# Side-chain substitutions in a minibinder against HisH

The surface covered by the starting binder consisted of a glycine-rich loop and an adjoining helix with an exposed phenylalanine, bordered mainly by lysine and arginine side chains. It belonged to HisH, a subunit of imidazole glycerol phosphate synthase.

Target sequence: MSDSIVDNVTANPQPEDKSSPFRGSGGIGIIRYGAGNIFSLTAALERLGIPYGMIFKEEDFDQYDRYIIPGVGHAGAAMNKLEQTGLIPKIKSLTKPVLGICVGMQLLTAHSEEGDSNLLNIFPVKTLRFKDSADYKVPHTGWNQTFPEKGNPLFENIPGGSHFYFVHSYFIEYDEAYTLSSTDYNNKFSASIWRDNFFGVQFHPEKSGKYGETLLTNFSKI

Starting 64-residue minibinder: MITIEDFIKGAKRLNELLDKYEDIVSEYRGSLISDFLYYADTEPDGNLEGFLDKMENYFEEFKQ

Predicted starting complex, target first:
């Protein structure tokens, strides 16, 4: 007399990921356009059990349910590298959820003062440099509070005023149409943005502890 | 817990990797160091050599 319990819920089927131990059909495609820093991001996704893989070319997109545009460093240089991939038309045509992180969020805007660069223009807003002063050193570095401005799936179960990790010299201007959450550092700015299927966060959720991980989990379920 | 000896060994290897791949990572050195420090701080049973192996593999794939 044997118990067939093994067949109940232990076969929770996620297709095996062929490009990564966590990639399967569905999951997160990470768009690779530079040597940019993805290692805290992938470590966080692995801790959370979120399937992911890498996107190098247009045909790689079809196997994922949603996408992350990572990025650190100079926005103009990042844009040039993204242009060299040939992926911009595909990215702009995406209807599945997309999350830009840090510089990856800034790439979604129209223009950055960093390098006087035209960007993707998915959000018709500008990326501007913080004024340097004795009270507000540039870059804005450290933990700071973020306040959701509207109901949204990305901030589900994240209290207003939760702290996230920022490190940036340029910020996206506040705009009631697109700002999802705001932070104050010398001036109020868009800590996150949302339009249709496109989301962006200026902070690094992968380095922001519990609520950064909650945000990544929320994104994985949109 | 990662020991001080583990950390010193890992930091030396990180520096060697950043030098070896300078032509693709030079603008990211600060953020790569930050990732290493964050991993060492937040993964108390972490494998620093494994973390650096992933980093090296990523750089090799990117050069291809």
């Amino acid at each position: 007399m044997s118990d067939s319990i093994v067949d109940n819920v232990t076969a929770n089927p996620q297709p095996e990921d062929k490009s990564s131990p966590f990639r399967g059909s569905g999951g997160i495609g990470i768009i690779r356009y530079g040597a940019g820093n993805i290692f805290s991001l992938t470590a966080a996704l692995e801790r959370l059990g979120i399937p992911y893989g890498m996107i190098f070319k247009e045909e790689d997109f079809d196997q994922y349910d949603r996408y992350i545009i990572p990025g650190v460093g100079h926005a103009g240089a990042a844009m040039n590298k993204l242009e060299q991939t040939g992926l911009i038309p595909k990215i702009k045509s995406l209807t599945k959820p997309v999350l830009g992180i840090c510089v990856g969020m800034q790439l979604l805007t129209a223009h950055s003062e960093e390098g006087d660069s035209n960007l993707l223009n998915i959000f018709p807003v500008k990326t501007l440099r913080f004024k340097d002063s004795a009270d507000y050193k540039v870059p804005h570095t450290g933990w700071n509070q973020t306040f959701p401005e509207k109901g949204n799936p990305l901030f589900e179960n994240i209290p207003g005023g939760s702290h996230f990790y920022f490190v940036h010299s340029y910020f996206i201007e506040y705009d009631e149409a697109y700002t999802l959450s705001s932070t104050d550092y010398n001036n109020k700015f868009s800590a996150s943005i949302w339009r249709d299927n496109f989301f962006g966060v200026q902070f690094h959720p992968e380095k922001s502890g519990k609520y950064g991980e909650t945000l990544l989990t929320n994104f994985s379920k949109i | 817990m990662i020991t001080i000896e583990d950390f010193i060994k890992g930091a030396k290897r990180l520096n060697e990797l950043l030098d070896k791949y300078e032509d693709i990572v030079s603008e990211y050195r600060g953020s790569l160091i930050s990732d290493f420090l964050y991993y060492a701080d937040t993964e108390p049973d972490g494998n620093l050599e494994g973390f650096l192996d992933k980093m090296e593999n990523y750089f090799e794939e990117f050069k291809q």

All structures and binding effects described here were computed, and none was measured experimentally.

The binder met the target with its second and third helices and the loop between them. Binder residues Leu32, Phe51, Met55, Tyr58 and Phe59 gathered around target Phe39, while binder Glu27, Asp35 and Glu43 formed salt bridges with target Lys81, Lys207 and Arg47, respectively. In each round, a script made substitutions in the parent sequence, meaning the best binder up to that point, and the variant was compared with that parent.

## Helices 2 and 3 around target Phe39

Round 1 combined Ser31→Asp, Leu32→Asn and Tyr58→Val, and the variant was predicted to bind worse. In the parent, binder Ser31 had a backbone hydrogen bond with target Asn37, and binder Leu32 and Tyr58 lay against target Phe39. The variant could not be placed reliably, so poorer coverage of that ring was only a possible explanation. The parent sequence was retained.

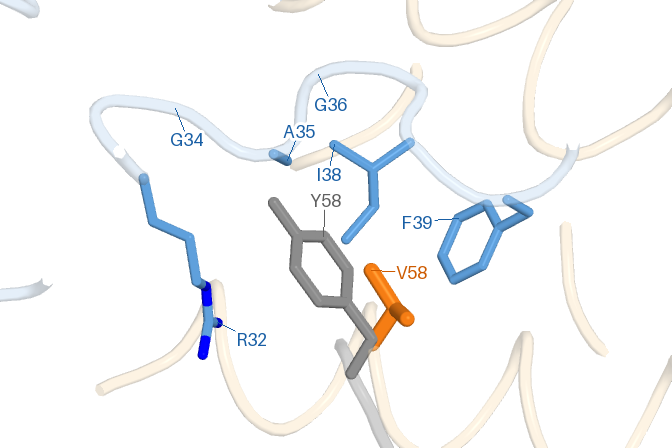
Tyr58→Val overlaid on the parent pose near target Arg32, Ile38 and Phe39, with the old side chain in gray, the new one in orange and target residues in blue. The close-ups each come from a single predicted structure, whose polar contacts are dashed; the text follows the consensus of the predictions, so the two can differ.

In round 2, Tyr28→Trp, Tyr38→Gly and Glu61→Ile were inferior by the score and were discarded. Binder Tyr28 had hydrogen-bonded to target Lys81, Tyr38 had rested against target Lys207, and Glu61 had made only marginal contact. No dependable binding mode emerged, but losing the hydroxyl at position 28 or placing flexible glycine in helix 2 could have been costly.

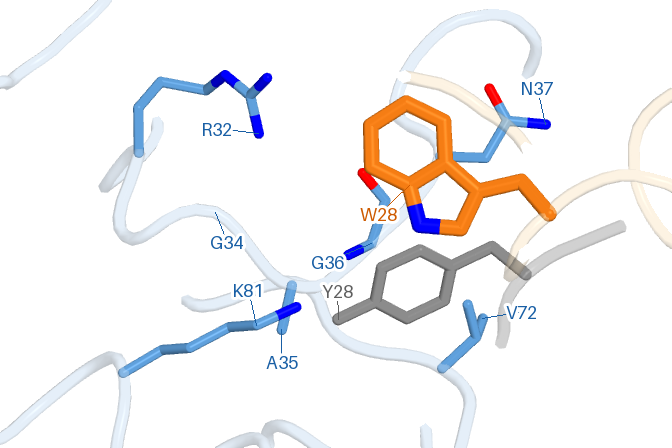
Tyr28→Trp beside target Ala35, Gly36, Val72 and Lys81.

Round 3 introduced Glu43→Gln, Met55→Phe and Tyr58→Ile, a set that the calculation disfavored. It neutralized the partner of target Arg47 and reshaped side chains facing target Phe39. Either effect might have mattered, although the variant's position on the target was uncertain. The starting design remained the parent.

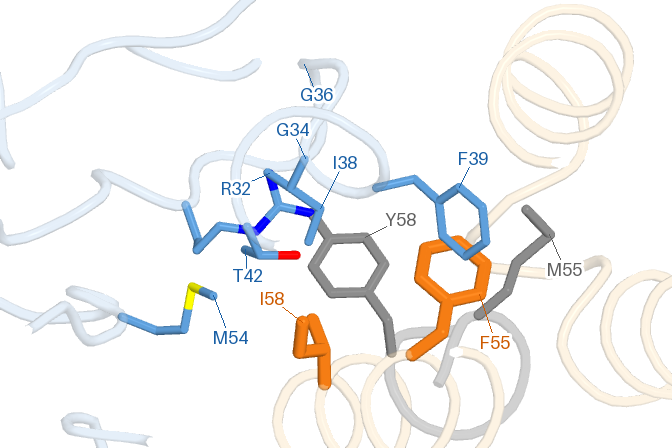
Tyr58→Ile and Met55→Phe near target Arg32, Ile38, Phe39 and Thr42.

With Phe51→Met, Tyr58→Asp and Gln64→Val, the round 4 variant was predicted to bind better. Binder Tyr58 had lain across target Arg32, Ala35, Ile38 and Phe39 and hydrogen-bonded to the backbone of target Gly34. Asp58 still touched target Phe39, but formed a salt bridge with target Arg32 and a hydrogen bond to the backbone of target Gly36. The valine and isoleucine tried earlier could offer neither polar interaction, which suggested that a carboxylate suited this site, although its effect was not isolated.

Binder Met51 preserved the contact with target Phe39, and Val64 had no persistent partner. Elsewhere, binder Phe62 gained contact with target Phe56, and binder Tyr28 lost contact with target Gly36. All three substitutions entered the parent sequence.

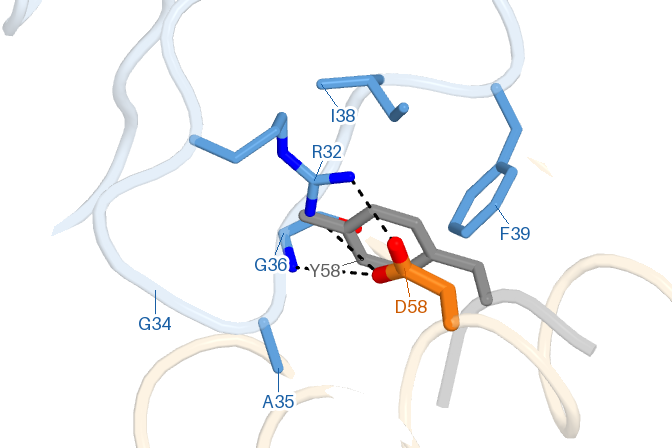
Tyr58→Asp with target Arg32, Gly34, Gly36 and Phe39.

## The end of helix 3 and the glycine-rich loop

Round 5 paired Tyr28→Asp with Phe62→Ser and was far inferior by the score. Binder Tyr28 had contacted target Ala35, Val72 and Lys81, while binder Phe62 had covered target Arg32, Gly34, Ala35 and Phe56. Small polar side chains probably could not replace these aromatic surfaces, though the modelled complex was too uncertain to show this. Neither substitution was kept.

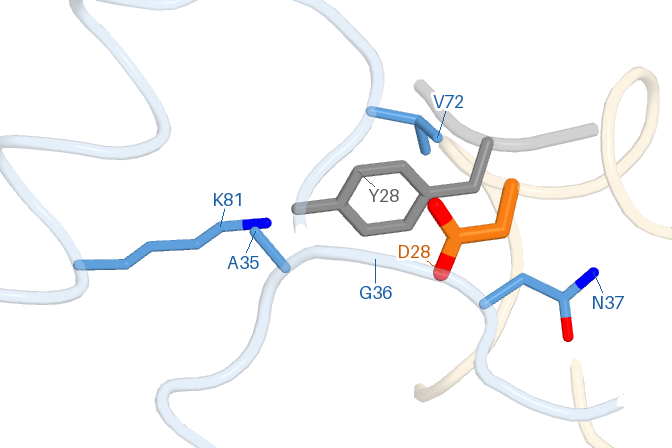
Tyr28→Asp near target Ala35, Val72 and Lys81.

Tyr38→Trp and Phe62→Asn, in round 6, were strongly disfavored by the calculation and were dropped. The first enlarged the ring beside target Lys207, and the second put an amide where a phenyl ring had met the glycine-rich loop. Without a trustworthy structure, crowding and lost nonpolar contact were both plausible causes.

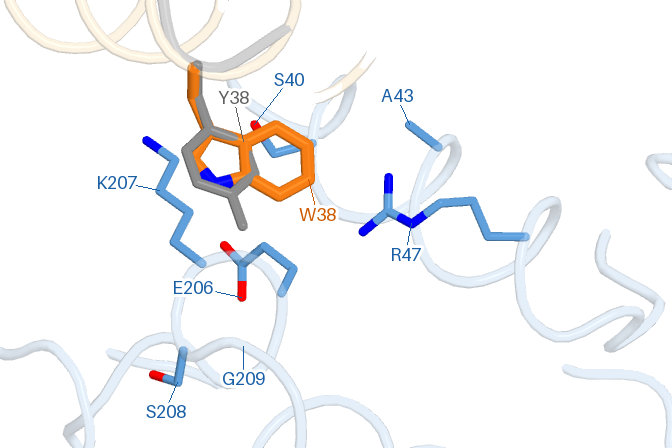
Tyr38→Trp overlaid on the parent pose near target Glu206, Lys207 and Gly209.

The round 7 variant carried Ser26→Gln, Gly30→Leu and Phe62→Val and was predicted to bind much worse. Its placement was unresolved. Of the replaced residues, only Phe62 had consistently touched the target, so the shorter reach of valine was a reasonable suspect. The parent was unchanged.

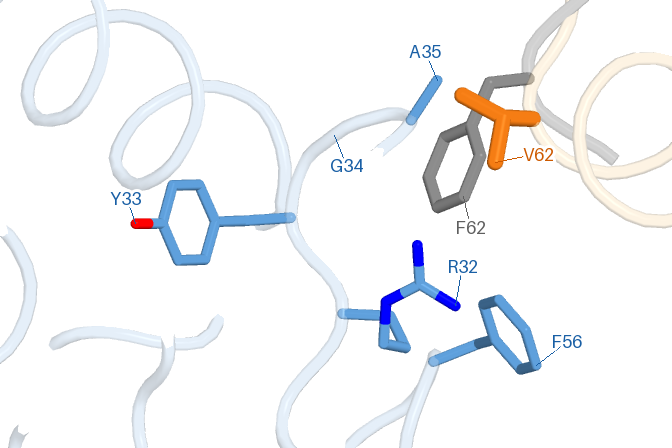
Phe62→Val on the parent pose, with target Arg32, Gly34, Ala35 and Phe56.

Round 8 tested Glu43→Gln with Phe62→Met, which proved far inferior by the score and was set aside. Methionine remained nonpolar but lacked the flat ring that had met target Gly34 and Phe56, and glutamine could not form the salt bridge with target Arg47. No reliable complex was available to distinguish these effects.

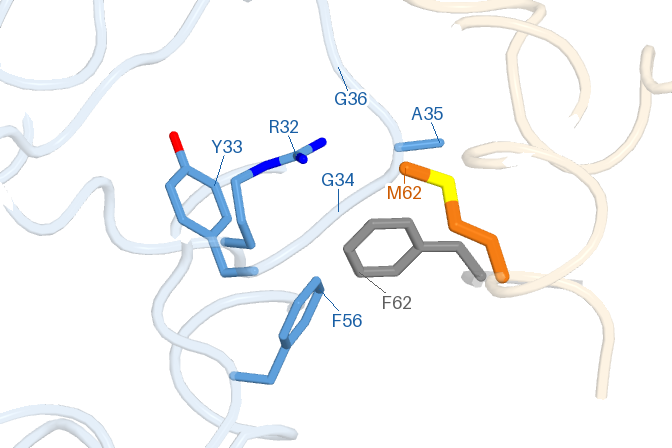
Phe62→Met superimposed on the parent pose beside target Gly34, Ala35 and Phe56.

In round 9, Gly30→Leu, Asn57→Lys and Phe62→Val were heavily disfavored by the calculation. Binder Gly30 and Asn57 had lacked stable target partners, which again pointed to the loss of the ring at position 62. The new contacts could not be established, and the parent stood.

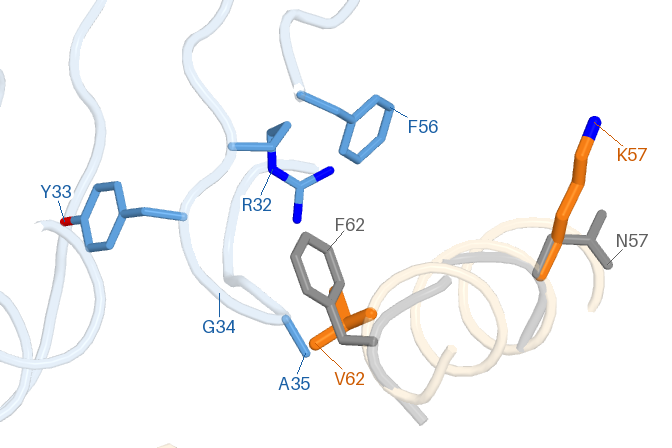
Phe62→Val and Asn57→Lys on the parent pose, with target Arg32, Tyr33 and Phe56.

For Glu43→Arg and Phe62→Leu in round 10, much worse binding was predicted. Arginine replaced the acidic partner of target Arg47 with a like charge, and branched leucine may have fitted the glycine-rich loop less well than phenylalanine. The variant had no well-defined orientation and was not kept.

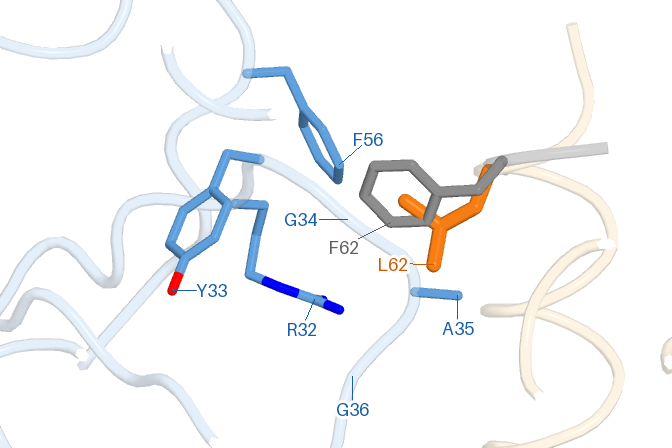
Phe62→Leu overlaid on the parent pose near target Gly34, Ala35 and Phe56.

Round 11 brought together Asn15→Lys, Ser26→Gln and Phe62→Val, and the result was far inferior by the score. Binder Asn15 and Ser26 had made no lasting target contact. Although the bound geometry was uncertain, the result was consistent with this parent relying on Phe62. None of the three was adopted.

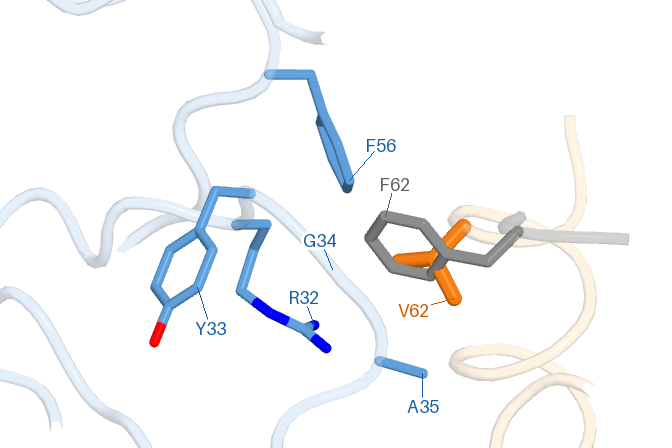
Phe62→Val beside target Arg32, Gly34, Ala35 and Phe56.

Ser26→Gln, Asn57→Lys and Phe62→Val made up round 12, which the calculation strongly disfavored. No credible arrangement was obtained, and the parent was retained. Every replacement of Phe62 in this parent, polar or nonpolar, had accompanied a large predicted loss. This implicated the ring's contacts around target Gly34 and Phe56, even though it was never replaced alone.

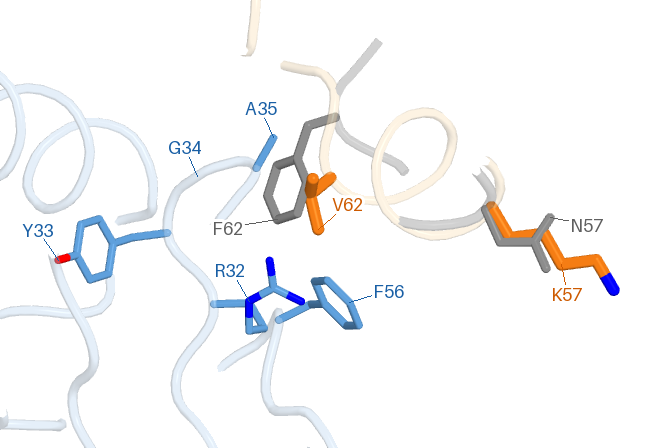
Phe62→Val and Asn57→Lys superimposed on the parent pose, with target Arg32, Ala35 and Phe56.

## Helix 2 near target Pro139 and Val167

Round 13 combined Gly30→Leu, Asn57→Lys and Phe59→Thr, and the variant was superior by the score. Binder Leu30 reached target Val167, providing a nonpolar contact that glycine had not made. Binder Lys57 had no regular partner, and position 59 exchanged a glancing contact with target Ala35 for one with target Asn37.

The binder also shifted on the target. Its Val25 met target Gly73 and His74, its Tyr28 left target Ala35 and Lys81, and its Glu27 gave up target Lys81 and approached the like-charged target Glu114. The improvement could thus have reflected the leucine, the new placement or both. This variant became the parent sequence.

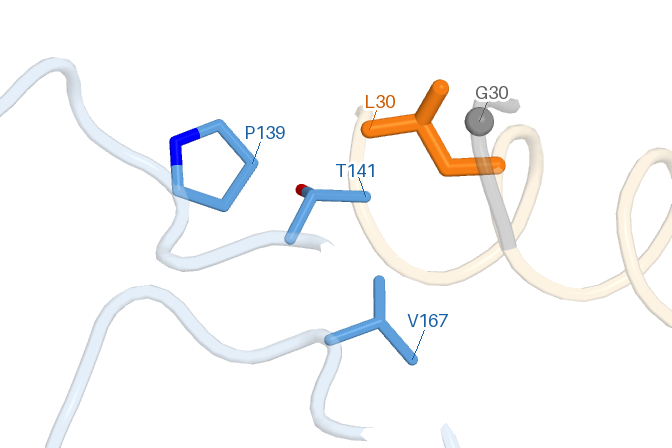
Gly30→Leu near target Pro139, Thr141 and Val167, with the previous binder overlaid on the new pose.

In round 14, Ser26→Gln and Phe62→Val gave a variant that was predicted to bind better. Binder Gln26 lay against target Pro139, which serine had only grazed, and binder Ser34 gained packing contact with target Lys207. Binder Val62 touched only target Ala35, whereas phenylalanine had also reached target Gly34 and Ala77.

The same pair had been present in the strongly disfavored variants of rounds 7, 11 and 12. After the shift, however, binder Phe62 no longer lay against target Arg32 or Phe56, which may have made its ring dispensable. Both substitutions were carried forward.

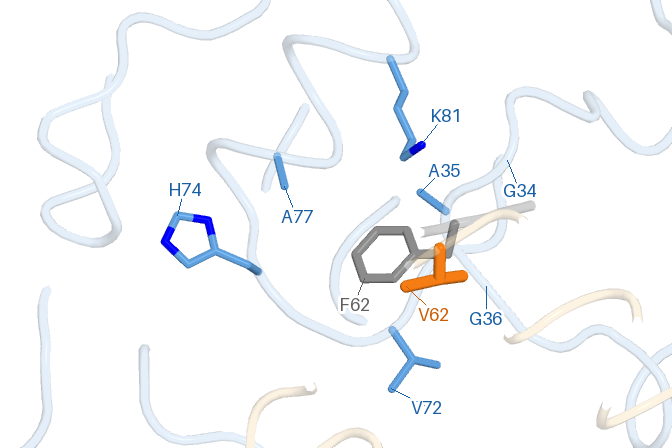
Phe62→Val with target Gly34, Ala35, Ala77 and Lys81.

Glu27→Gln and Ser34→Tyr followed in round 15 and were disfavored by the calculation. Binder Gln27 replaced the like-charge approach to target Glu114 with a hydrogen bond, kept the bond to target Ser169 and added one to the backbone of target Gly73. Binder Tyr34 hydrogen-bonded to target Trp143 and the backbone of target Lys207. However, binder Leu30 lost target Val167, and binder Ser31 lost its backbone hydrogen bond with target Lys207. These losses may have outweighed the gains, though the contacts did not clearly explain the result. The parent was kept.

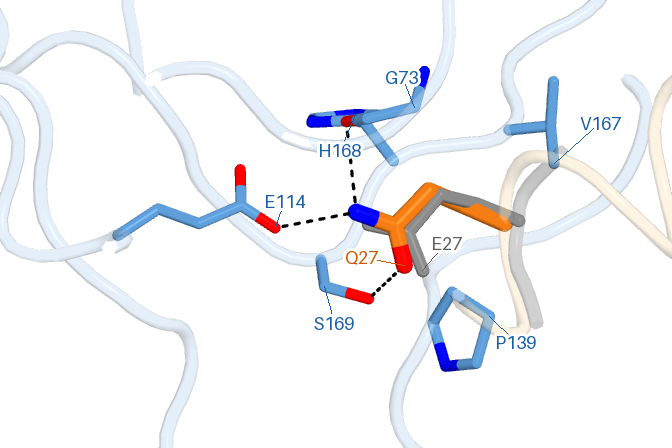
Glu27→Gln among target Gly73, Glu114, Pro139, Val167 and Ser169.

## The outer surface and charged edges

Round 16 introduced Asn15→Lys and Gly50→Glu, and the calculation favored the pair. Neither binder position made sustained contact with the target before or after, so the contacts offered no explanation. Replacing glycine might have stabilized helix 3, but this remained conjecture. Both substitutions joined the parent sequence.

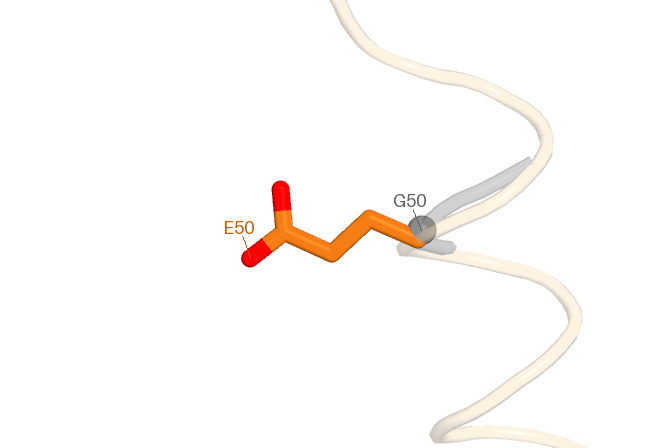
Gly50→Glu, with no target residue near enough to be drawn.

With Glu27→Lys, Tyr28→His and Glu43→Leu, the round 17 variant was predicted to bind far worse. In the parent, binder Glu27 had hydrogen-bonded to target Ser169, Tyr28 had covered target Gly36, Val72 and Gly73, and Glu43 had paired with target Arg47. Lysine could in principle have complemented target Glu114, but any benefit was presumably outweighed by disruption of those interactions. The variant could not be positioned with confidence and was discarded.

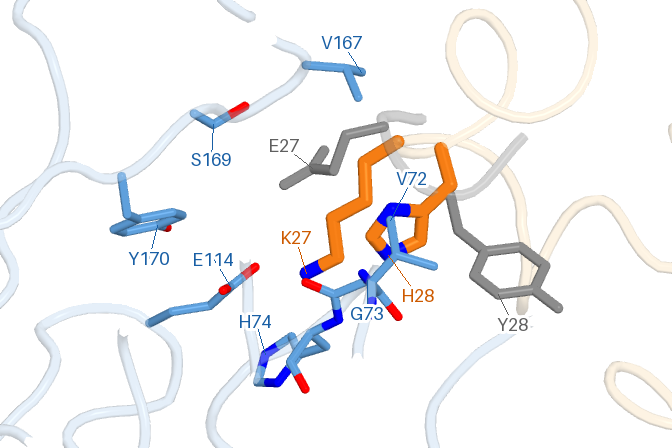
Glu27→Lys and Tyr28→His on the parent pose near target Val72, Gly73, Glu114 and Ser169.

## The interface as a whole

The best design was the round 16 variant, which was predicted to bind far better than the start and had a confidently modelled interface. It carried the substitutions from rounds 4, 13, 14 and 16.

Final sequence: MITIEDFIKGAKRLKELLDKYEDIVQEYRLSLISDFLYYADTEPDGNLEEMLDKMEKDTEEVKV

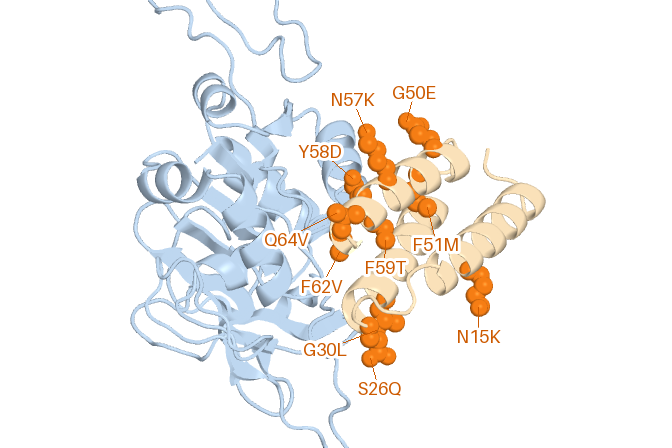
The final complex, with the target in pale blue, the binder in pale orange and side chains that differ from the start as orange spheres.

The predictions favored a binder that met the target's basic residues with acidic side chains: Asp58 for target Arg32, Asp35 for target Lys207 and Glu43 for target Arg47. Small hydroxyl residues at binder positions 31 and 34 also hydrogen-bonded to target Lys207, with binder Tyr38 alongside. The preferred packing placed an aromatic residue at binder position 28 against target Val72, leucine at 30 against target Val167 and glutamine at 26 against target Pro139. Binder Tyr39, Met51 and Lys54 covered target Phe39.

The calculation disfavored variants that removed the acid at binder position 43, replaced Tyr28 or Tyr38, put a branched nonpolar residue at 58, or gained hydrogen bonds at the expense of existing helix 2 contacts. Because substitutions were always made in groups, these preferences were inferences. The preference at binder position 62 appeared to depend on placement: phenylalanine was favored while it lay against target Arg32 and Phe56, and valine was accepted only after helix 2 had engaged target Val167.